# Antibody Fv variants against a bacterial damage-inducible protein

The target, a bacterial damage-inducible protein: MNLYYTTQFKKDYKKIKKQNKDLNKLQDVIDILFNNIELNPKHNDHPLSGEWKGHRDCHIEPDWILIYRRTSDELILERTGSHSDLFK

The starting Fv, numbered sequentially along each chain: VH: EVQLVQSGAEVKKPGSSVKVSCKASGGTLSDSVVSWVRQAPGQGLEWMGGINLVLGLTNYAQKFQGRVTITADESTSTAYMELSSLRSEDTAVYYCARLTSSEEERKNSYWSWGQGTLVTVSS VL: NFMLTQPHSVSESPGKTVTISCTRSSGSISKNYVYWYQQRPGSAPTTVIYRNDKRPSGVPDRFSGSIDSSSNSASLTISGLKTEDEADYYCQSSGTTPPGYVFGGGTKLTVL

Predicted starting complex, target first:
């Protein structure tokens, strides 16, 4: 699996670091997705619609979301942050 | 195209440390993975470790764990590799290489290599 | 951890075709991009193939890359061999745990 990220994900990640979030939780989810493993149901992984058609939403924590897309050989990280920050 | 320019050759004594720099021009390191690779005389390429500058994560090959430190200064677009407790078998050319992890650039991205830095360890 | 195994040396005449193999010992070769590097004596490596089968600008189309999932290997093929192709060639791929990169042992190509 090849890992990529968008410019906006980079900005989101810097914000999460400044908020002193536990980055290990995000890294654990990324590792599972990178290895093409199904996420535990607690992460509420589900497809998105509308402008995010073709993308998925999963929860690192109840109000900490990762928006991503995945093919057989690529994992692309789009956004991360709170619901209000990502879906205003 | 990103170009990588490394610091000059160094002669070191056993037990000392070396710090090699790798400066990007024509682009930035901020969206990059930077790897450090060495090549002893007459031998192949050996990955030492790298840094993912998006996630701020470093990873080191098991052989070098505890002796190598890889850092970067994004404001100067420069990566660094420091190898401590030098031995004669650490005599090698040390290369940096850069690959984008940017989604926007991924289809046309490949490893760009620095020119190499000869480190000679002799008593 | 895994290894990438390449032949130590290959040789062929000018104008002919050579194929250099790169066999992955564990994990699927198709799950991680394979890169190929050319290194002439005294020079830094340069990329001749990226993302399994793509050529950087300036690399002749006589260089090609391929993946064979059944043998768990990658191949670099150089057709219309020229004397300037005489170099060392390395494959590279990535692992999953720990995240990192692995080089093949290198292949010395001699053009006779």
């Amino acid at each position: 699996m090849n890992l990529y990220y968008t410019t906006q994900f980079k900005k989101d990640y810097k914000k999460i670091k400044k908020q002193n979030k536990d980055l290990n939780k995000l890294q654990d989810v990324i590792d599972i997705l990178f290895n093409n493993i199904e996420l535990n149901p607690k992460h509420n992984d589900h497809p998105l619609s509308g402008e995010w058609k073709g993308h998925r939403d999963c929860h690192i924590e109840p109000d900490w979301i990762l928006i991503y897309r995945r093919t057989s050989d690529e994992l692309i990280l789009e956004r991360t942050g709170s619901h209000s920050d990502l879906f205003k | 195209e990103v170009q990588l320019v490394q610091s000059g050759a160094e002669v070191k004594k056993p037990g000392s440390s070396v710090k090699v720099s790798c400066k990007a021009s024509g682009g930035t390191l901020s969206d990059s993975v930077v790897s450090w690779v060495r090549q002893a005389p007459g031998q192949g390429l050996e990955w030492m470790g790298g840094i993912n500058l998006v996630l701020g994560l470093t990873n080191y090959a098991q052989k070098f764990q505890g002796r190598v430190t890889i850092t970067a200064d994004e404001s100067t677009s420069t990566a660094y590799m420091e190898l401590s407790s030098l031995r004669s078998e650490d005599t090698a050319v040390y290369y940096c290489a850069r690959l984008t992890s940017s989604e926007e650039e991924r289809k046309n991205s490949y490893w760009s290599w620095g020119q190499g830095t000869l480190v000679t360890v002799s008593s | 951890n895994f290894m990438l195994t390449q032949p130590h040396s290959v040789s062929e005449s000018p104008g002919k075709t050579v194929t250099i193999s790169c066999t992955r010992s564990s994990g699927s070769i198709s799950k991680n991009y394979v890169y190929w590097y050319q290194q002439r004596p005294g020079s830094a490596p340069t990329t001749v193939i990226y993302r399994n089968d793509k050529r950087p600008s300036g690399v002749p189309d006589r260089f090609s890359g391929s993946i064979d999932s059944s043998s768990n290997s990658a191949s670099l093929t150089i057709s219309g061999l020229k004397t300037e192709d005489e170099a060392d060639y390395y494959c590279q791929s990535s692992g999953t745990t720990p995240p990192g990169y692995v080089f093949g042992g290198g292949t010395k190509l001699t053009v006779l």

All structures and changes in binding described here come from computation, not experiment.

## The heavy-chain loops and the target's N-terminal strand

Round 1 makes heavy-chain S101I in CDR-H3, where the serine pairs backbone to backbone with target Y5 and rests against that residue. Computed binding goes up sharply, and the edit is carried forward. Isoleucine keeps the same contacts, and its branched, nonpolar side chain probably fits the tyrosine better while favoring an extended backbone. Elsewhere, light-chain Y33 gains a backbone hydrogen bond to target N2, and heavy-chain D31 loses its salt bridge to target K10.

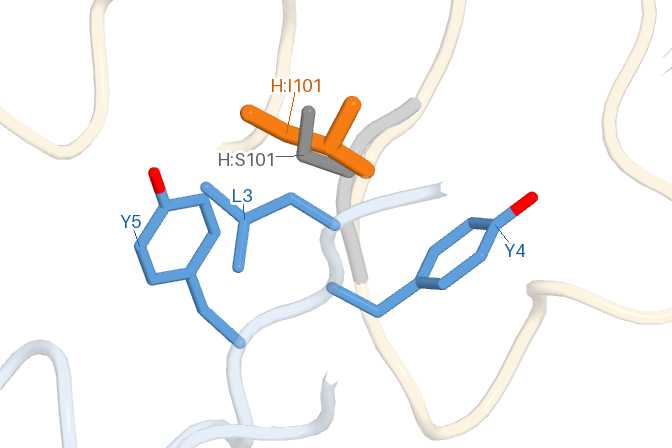
Heavy-chain S101I with target L3, Y4 and Y5; the old side chain is gray, the new one orange and the target's residues blue. These views use one predicted model apiece and draw its polar contacts as dashes; the text follows the consensus of the predictions, so the two can differ.

Round 2 tests heavy-chain L57G, removing a CDR-H2 side chain that lies against target Q27. The variant underperforms the best design so far in silico. Glycine makes no lasting contact with the target, so the likely cost is lost packing, perhaps with added loop flexibility.

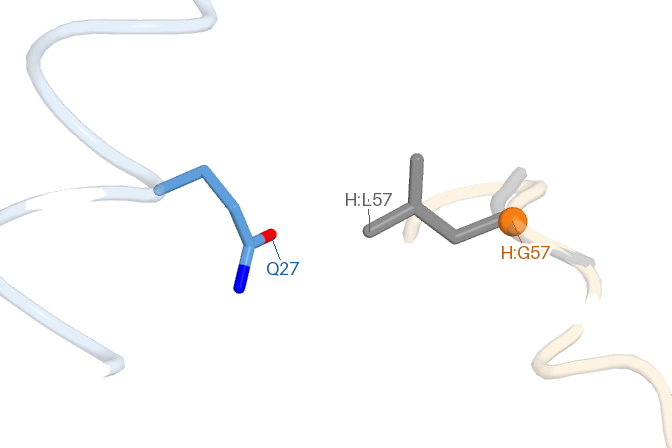
Heavy-chain L57G beside target Q27.

Round 3 combines heavy-chain R106G/light-chain Y33T. The arginine lies against target Y4 and I76 and forms a salt bridge with target E74, while the tyrosine covers target N2, Y4 and E74, hydrogen-bonding to N2 and E74. The modelled interaction gets much weaker. Glycine only grazes target Y4, threonine hardly reaches target N2, and heavy-chain E104 lets go of target T6 and T7. Stripping both large side chains from one patch probably explains the loss, though their shares cannot be separated.

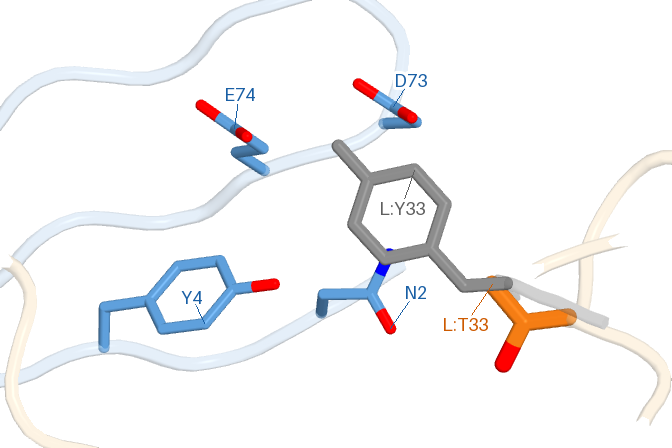
Light-chain Y33T with target N2, Y4, D73 and E74.

In round 4, heavy-chain V54W/light-chain S30R replaces a valine that sits against target Y5 and a serine that just brushes target D73. The calculation strongly disfavors the pair. Tryptophan spreads over target Y5, K10 and Y13, and arginine skims target S72, but the Fv shifts. Backbone hydrogen bonds from heavy-chain L55 to target Y13 and from light-chain K31 to target M1 disappear. The bulky ring may force this movement, although neither edit is tested alone.

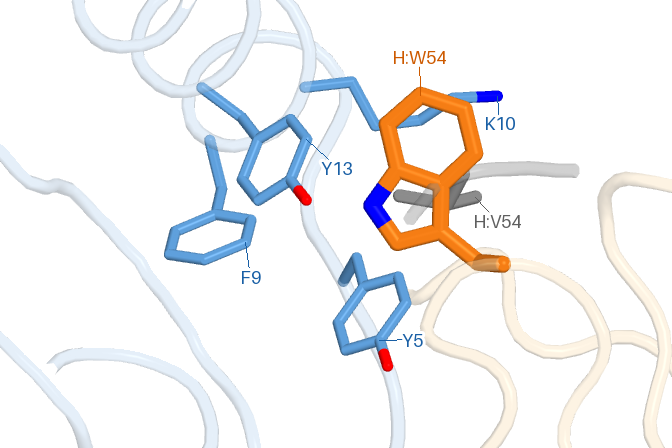
Heavy-chain V54W among target Y5, F9, K10 and Y13.

Round 5 introduces heavy-chain T100V at a residue in only marginal contact with target Y4. Computed binding goes down. Valine has no steady partner on the target, and packing is lost between heavy-chain R106 and target I76 and between light-chain Y33 and target Y4. The threonine may therefore help to position other interface residues.

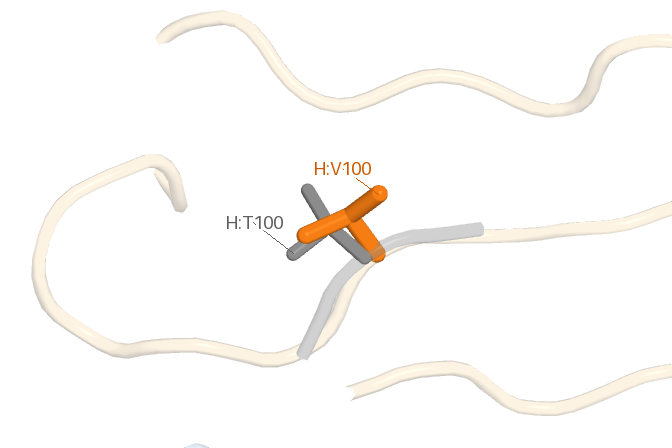
Heavy-chain T100V, with no target residue near enough to draw.

## CDR-H1, CDR-L1 and the target's helices

Round 6 pairs heavy-chain S30F/light-chain Y33D. The serine hydrogen-bonds to target K10, and the tyrosine spans target N2, Y4 and E74. The modelled interaction gets weaker. Phenylalanine retains only the backbone bond to target K10, and aspartate is left with a hydrogen bond to target N2. New salt bridges, including one from light-chain R51 to target D73, do not compensate. A carboxylate near target D73 and E74 may be repelled, but the lost serine hydroxyl could also matter.

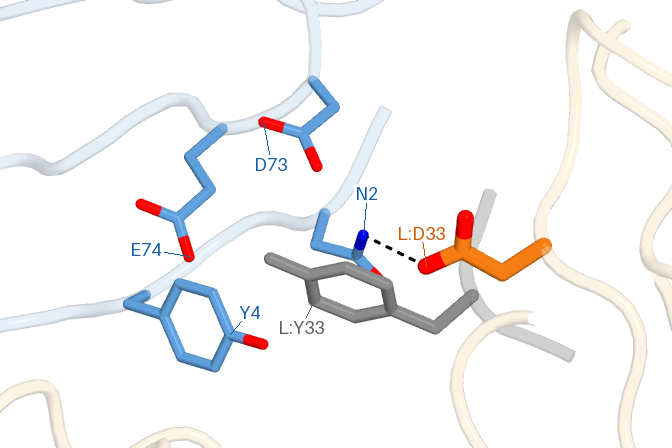
Light-chain Y33D with target N2, Y4, D73 and E74.

Round 7 makes heavy-chain L57R/light-chain T96N, exchanging the leucine beside target Q27 and a CDR-L3 threonine with no stable target contact. This variant outperforms the best design so far in silico, and both edits join heavy-chain S101I. Arginine forms a salt bridge with target D31, and asparagine makes a backbone hydrogen bond to target N35, which loses its bond to light-chain T97. Light-chain P98 also settles against target F34. Charge complementarity is a plausible reason, though either edit could be responsible.

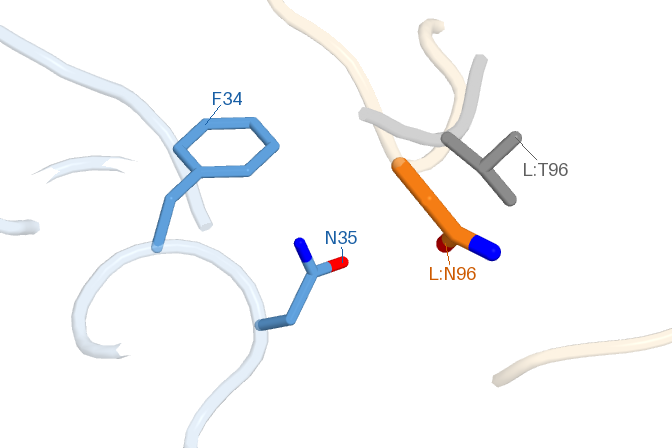
Light-chain T96N beside target F34 and N35.

## The surroundings of target Y5

Round 8 tests heavy-chain I101T, at the isoleucine that lies against target Y5 and pairs with its backbone. The edit is disfavored by the calculation. Threonine makes the same contacts, so these do not explain the result. Both residues are β-branched, which suggests that isoleucine's larger nonpolar surface matters beyond branching alone.

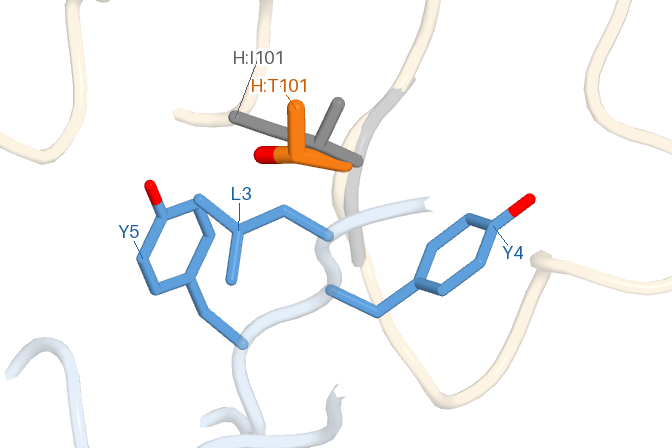
Heavy-chain I101T with target L3, Y4 and Y5.

Round 9 replaces the same isoleucine on target Y5 with an imidazole side chain, through heavy-chain I101H. Computed binding falls. Histidine preserves the contacts with target Y5 and even adds a hydrogen bond to the backbone of target L3. That bond probably fails to repay the cost of placing a polar ring where an aliphatic group fits.

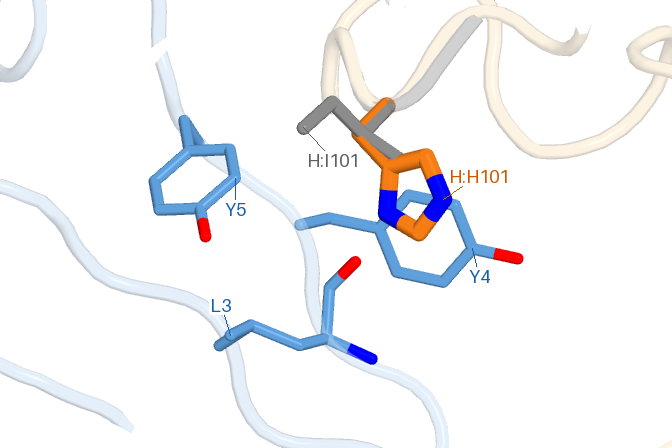
Heavy-chain I101H with target L3, Y4 and Y5.

Round 10 brings heavy-chain L55S/light-chain T97I. The leucine nestles against target Y5 and Y13, with a backbone hydrogen bond to the latter, while the threonine scarcely meets target F34. In silico, the pair underperforms. Serine keeps the backbone bond but gives up the packing, and isoleucine finds no steady contact. Uncovering the target's tyrosines is the likelier cause, although the edits are not separated.

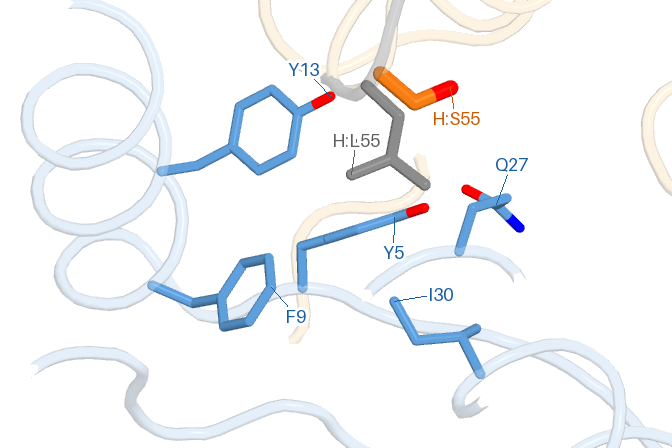
Heavy-chain L55S among target Y5, F9, Y13, Q27 and I30.

Round 11 returns to the isoleucine paired with target Y5, this time with heavy-chain I101W. Computed binding drops steeply. The variant cannot be placed on the target with confidence, so its contacts are unknown. The indole is presumably too large for a site where the two backbones must lie close together.

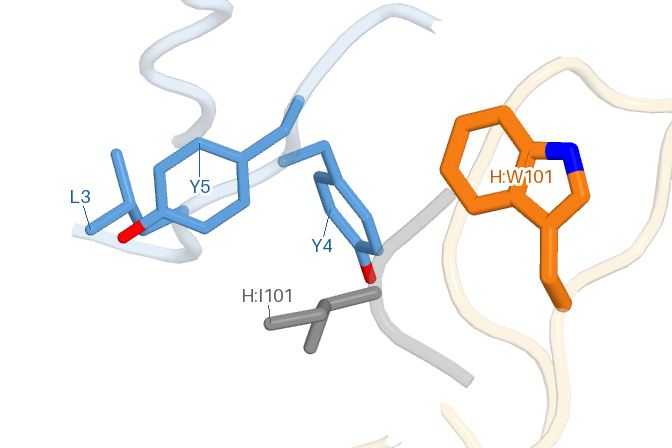
Heavy-chain I101W, laid onto the earlier design's pose, with target L3, Y4 and Y5.

Round 12 makes heavy-chain N52D in CDR-H2, where the asparagine hydrogen-bonds to target Y5. The modelled interaction gets stronger, and this variant becomes the best design so far. Aspartate keeps the bond and now also presses against the tyrosine, while heavy-chain D31 regains its salt bridge to target K10. A carboxylate may accept a hydrogen bond from the tyrosine more effectively than an amide of similar size.

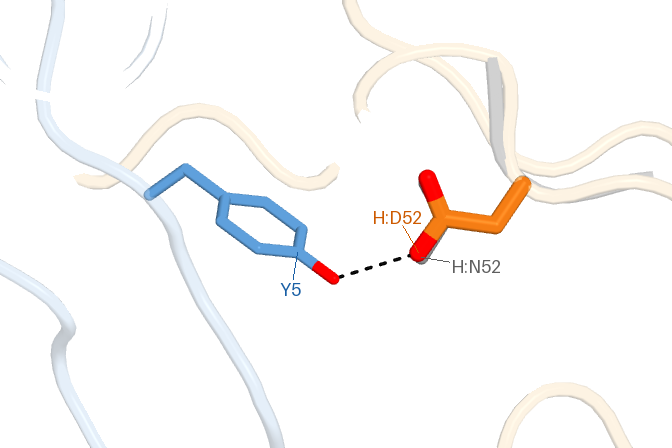
Heavy-chain N52D beside target Y5.

## The light-chain loops and the charged contacts

Round 13 tests light-chain K31H in CDR-L1. The lysine pairs its backbone with that of target M1 and hydrogen-bonds to the backbone of target S72. Computed binding is essentially unchanged, and the edit is not kept. Histidine instead makes a backbone hydrogen bond to target N2 and leans on target S72, apparently an even exchange.

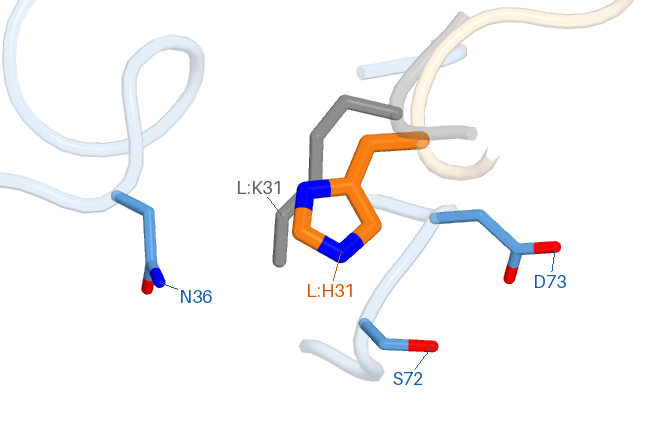
Light-chain K31H with target N36, S72 and D73.

Round 14 combines heavy-chain I101T/light-chain Y33S, altering the isoleucine on target Y5 and the tyrosine over target N2, Y4 and E74. The calculation places the variant about level with the best design so far, which stays as it is. Threonine holds the contacts with target Y5, and serine hydrogen-bonds to target N2 and D73. Heavy-chain S109 now reaches target Y4, and light-chain Y35 bonds to target N2. Since I101T alone is disfavored, this polar network may offset it, although the background now also carries heavy-chain N52D.

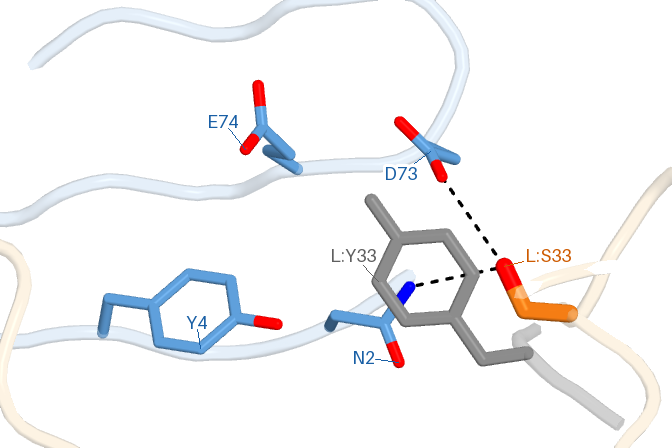
Light-chain Y33S with target N2, Y4, D73 and E74.

In round 15, light-chain K31F/Y33L replaces both the lysine bonded to target M1 and S72 and the tyrosine bonded to target N2 and E74. The modelled interaction stays about as strong, and neither edit is carried forward. Phenylalanine lies against target M1, N35 and N36, while leucine keeps the backbone bond to target N2 and touches target N2 and D73. New packing seems to balance the lost hydrogen bonds.

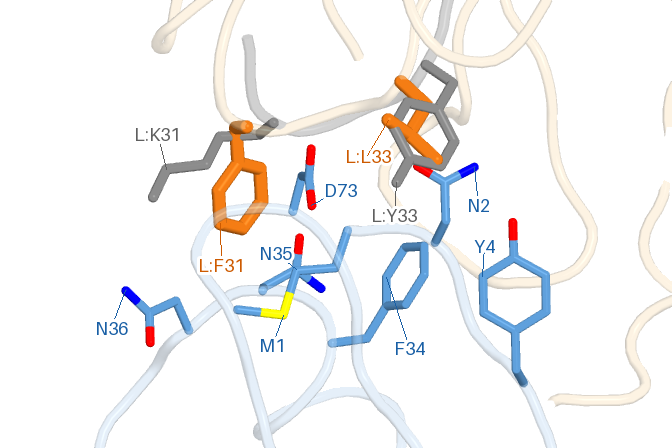
Light-chain K31F/Y33L with target M1, N2, Y4, F34, N35, N36 and D73.

Round 16 makes heavy-chain R57N/E103H. The arginine contacts target Q27 and forms a salt bridge with target D31; the glutamate forms one with target R69, pairs with the backbone of target Y5 and touches target T6 and I76. Computed binding goes down. Asparagine only brushes target Q27, and histidine keeps the glutamate's contacts except that a hydrogen bond replaces the salt bridge. The lost charge pairs probably account for the decline, in unknown proportions.

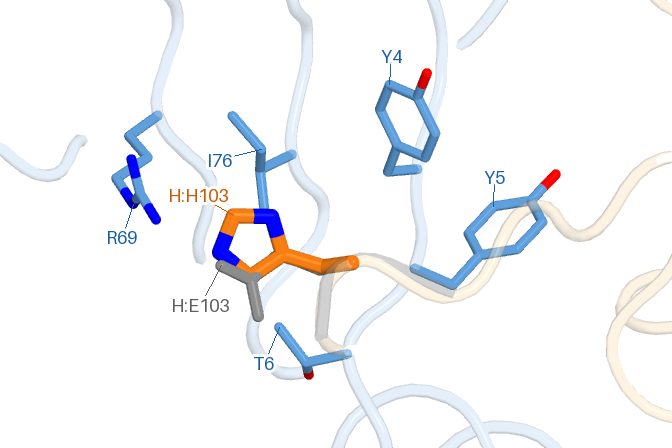
Heavy-chain E103H with target Y4, Y5, T6, R69 and I76.

Round 17 introduces light-chain G95D at a CDR-L3 glycine in glancing contact with target F34. The calculation disfavors it. Aspartate gains no stable partner, light-chain N96 loses its backbone hydrogen bond to target N35, and the salt bridge from heavy-chain D31 to target K10 breaks. Glycine may permit a loop shape that aspartate disturbs.

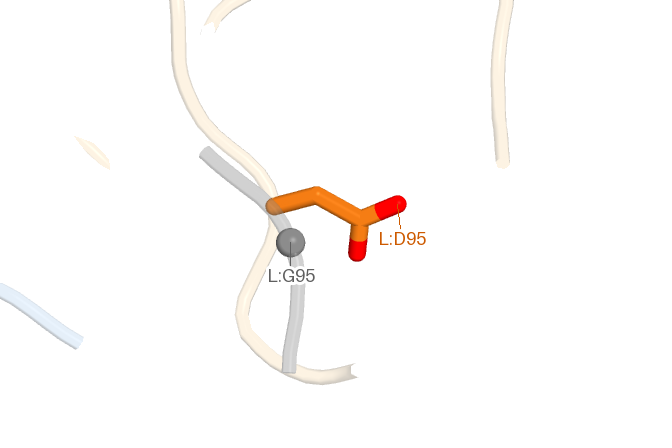
Light-chain G95D, with no target residue near enough to draw.

## The interface as a whole

The highest-ranked variant is that of round 12, carrying heavy-chain N52D/L57R/S101I and light-chain T96N. It far outperforms the starting design in silico, and its interface is predicted with confidence.

Its sequence: VH: EVQLVQSGAEVKKPGSSVKVSCKASGGTLSDSVVSWVRQAPGQGLEWMGGIDLVLGRTNYAQKFQGRVTITADESTSTAYMELSSLRSEDTAVYYCARLTISEEERKNSYWSWGQGTLVTVSS VL: NFMLTQPHSVSESPGKTVTISCTRSSGSISKNYVYWYQQRPGSAPTTVIYRNDKRPSGVPDRFSGSIDSSSNSASLTISGLKTEDEADYYCQSSGNTPPGYVFGGGTKLTVL

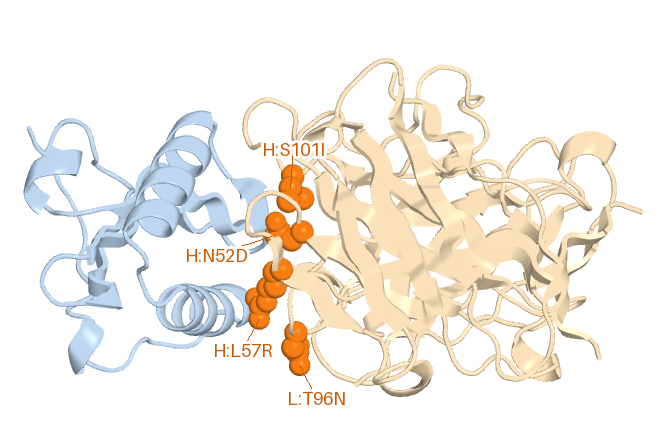
The whole final complex, with the target pale blue, the binder pale orange and the side chains that differ from the start as orange spheres.

The predictions favor a binder organized around target Y5. Heavy-chain positions 101 and 103 pair with its backbone, and the medium-sized, nonpolar isoleucine is preferred at 101 over serine, threonine, histidine or tryptophan. Heavy-chain D52 offers the tyrosine a hydrogen-bond acceptor, while the aliphatic heavy-chain V54 and L55 cover it, with L55 extending to target F9 and Y13.

Around this center, the favored design matches charges: heavy-chain R57 with target D31, heavy-chain E103 with target R69, heavy-chain D31 with target K10, and heavy-chain R106 and light-chain R51 with target E74. The edits that probe these pairs all come in combinations, so their individual weights are uncertain. Light-chain N96 and P98 engage target N35 and F34. Light-chain positions 31 and 33 appear more permissive, accepting some polar or nonpolar replacements that make alternative contacts near target M1 and N2.

The predictions argue against tryptophan at heavy-chain 101 and probably 54, and against small side chains at heavy-chain 57 and probably 55 and 106. Aspartate is disfavored at light-chain 95 and possibly 33. Heavy-chain T100 and light-chain G95 hardly meet the target, yet the replacement tried at each lowers computed binding, so residues that may support the loops deserve as much care as those in direct contact.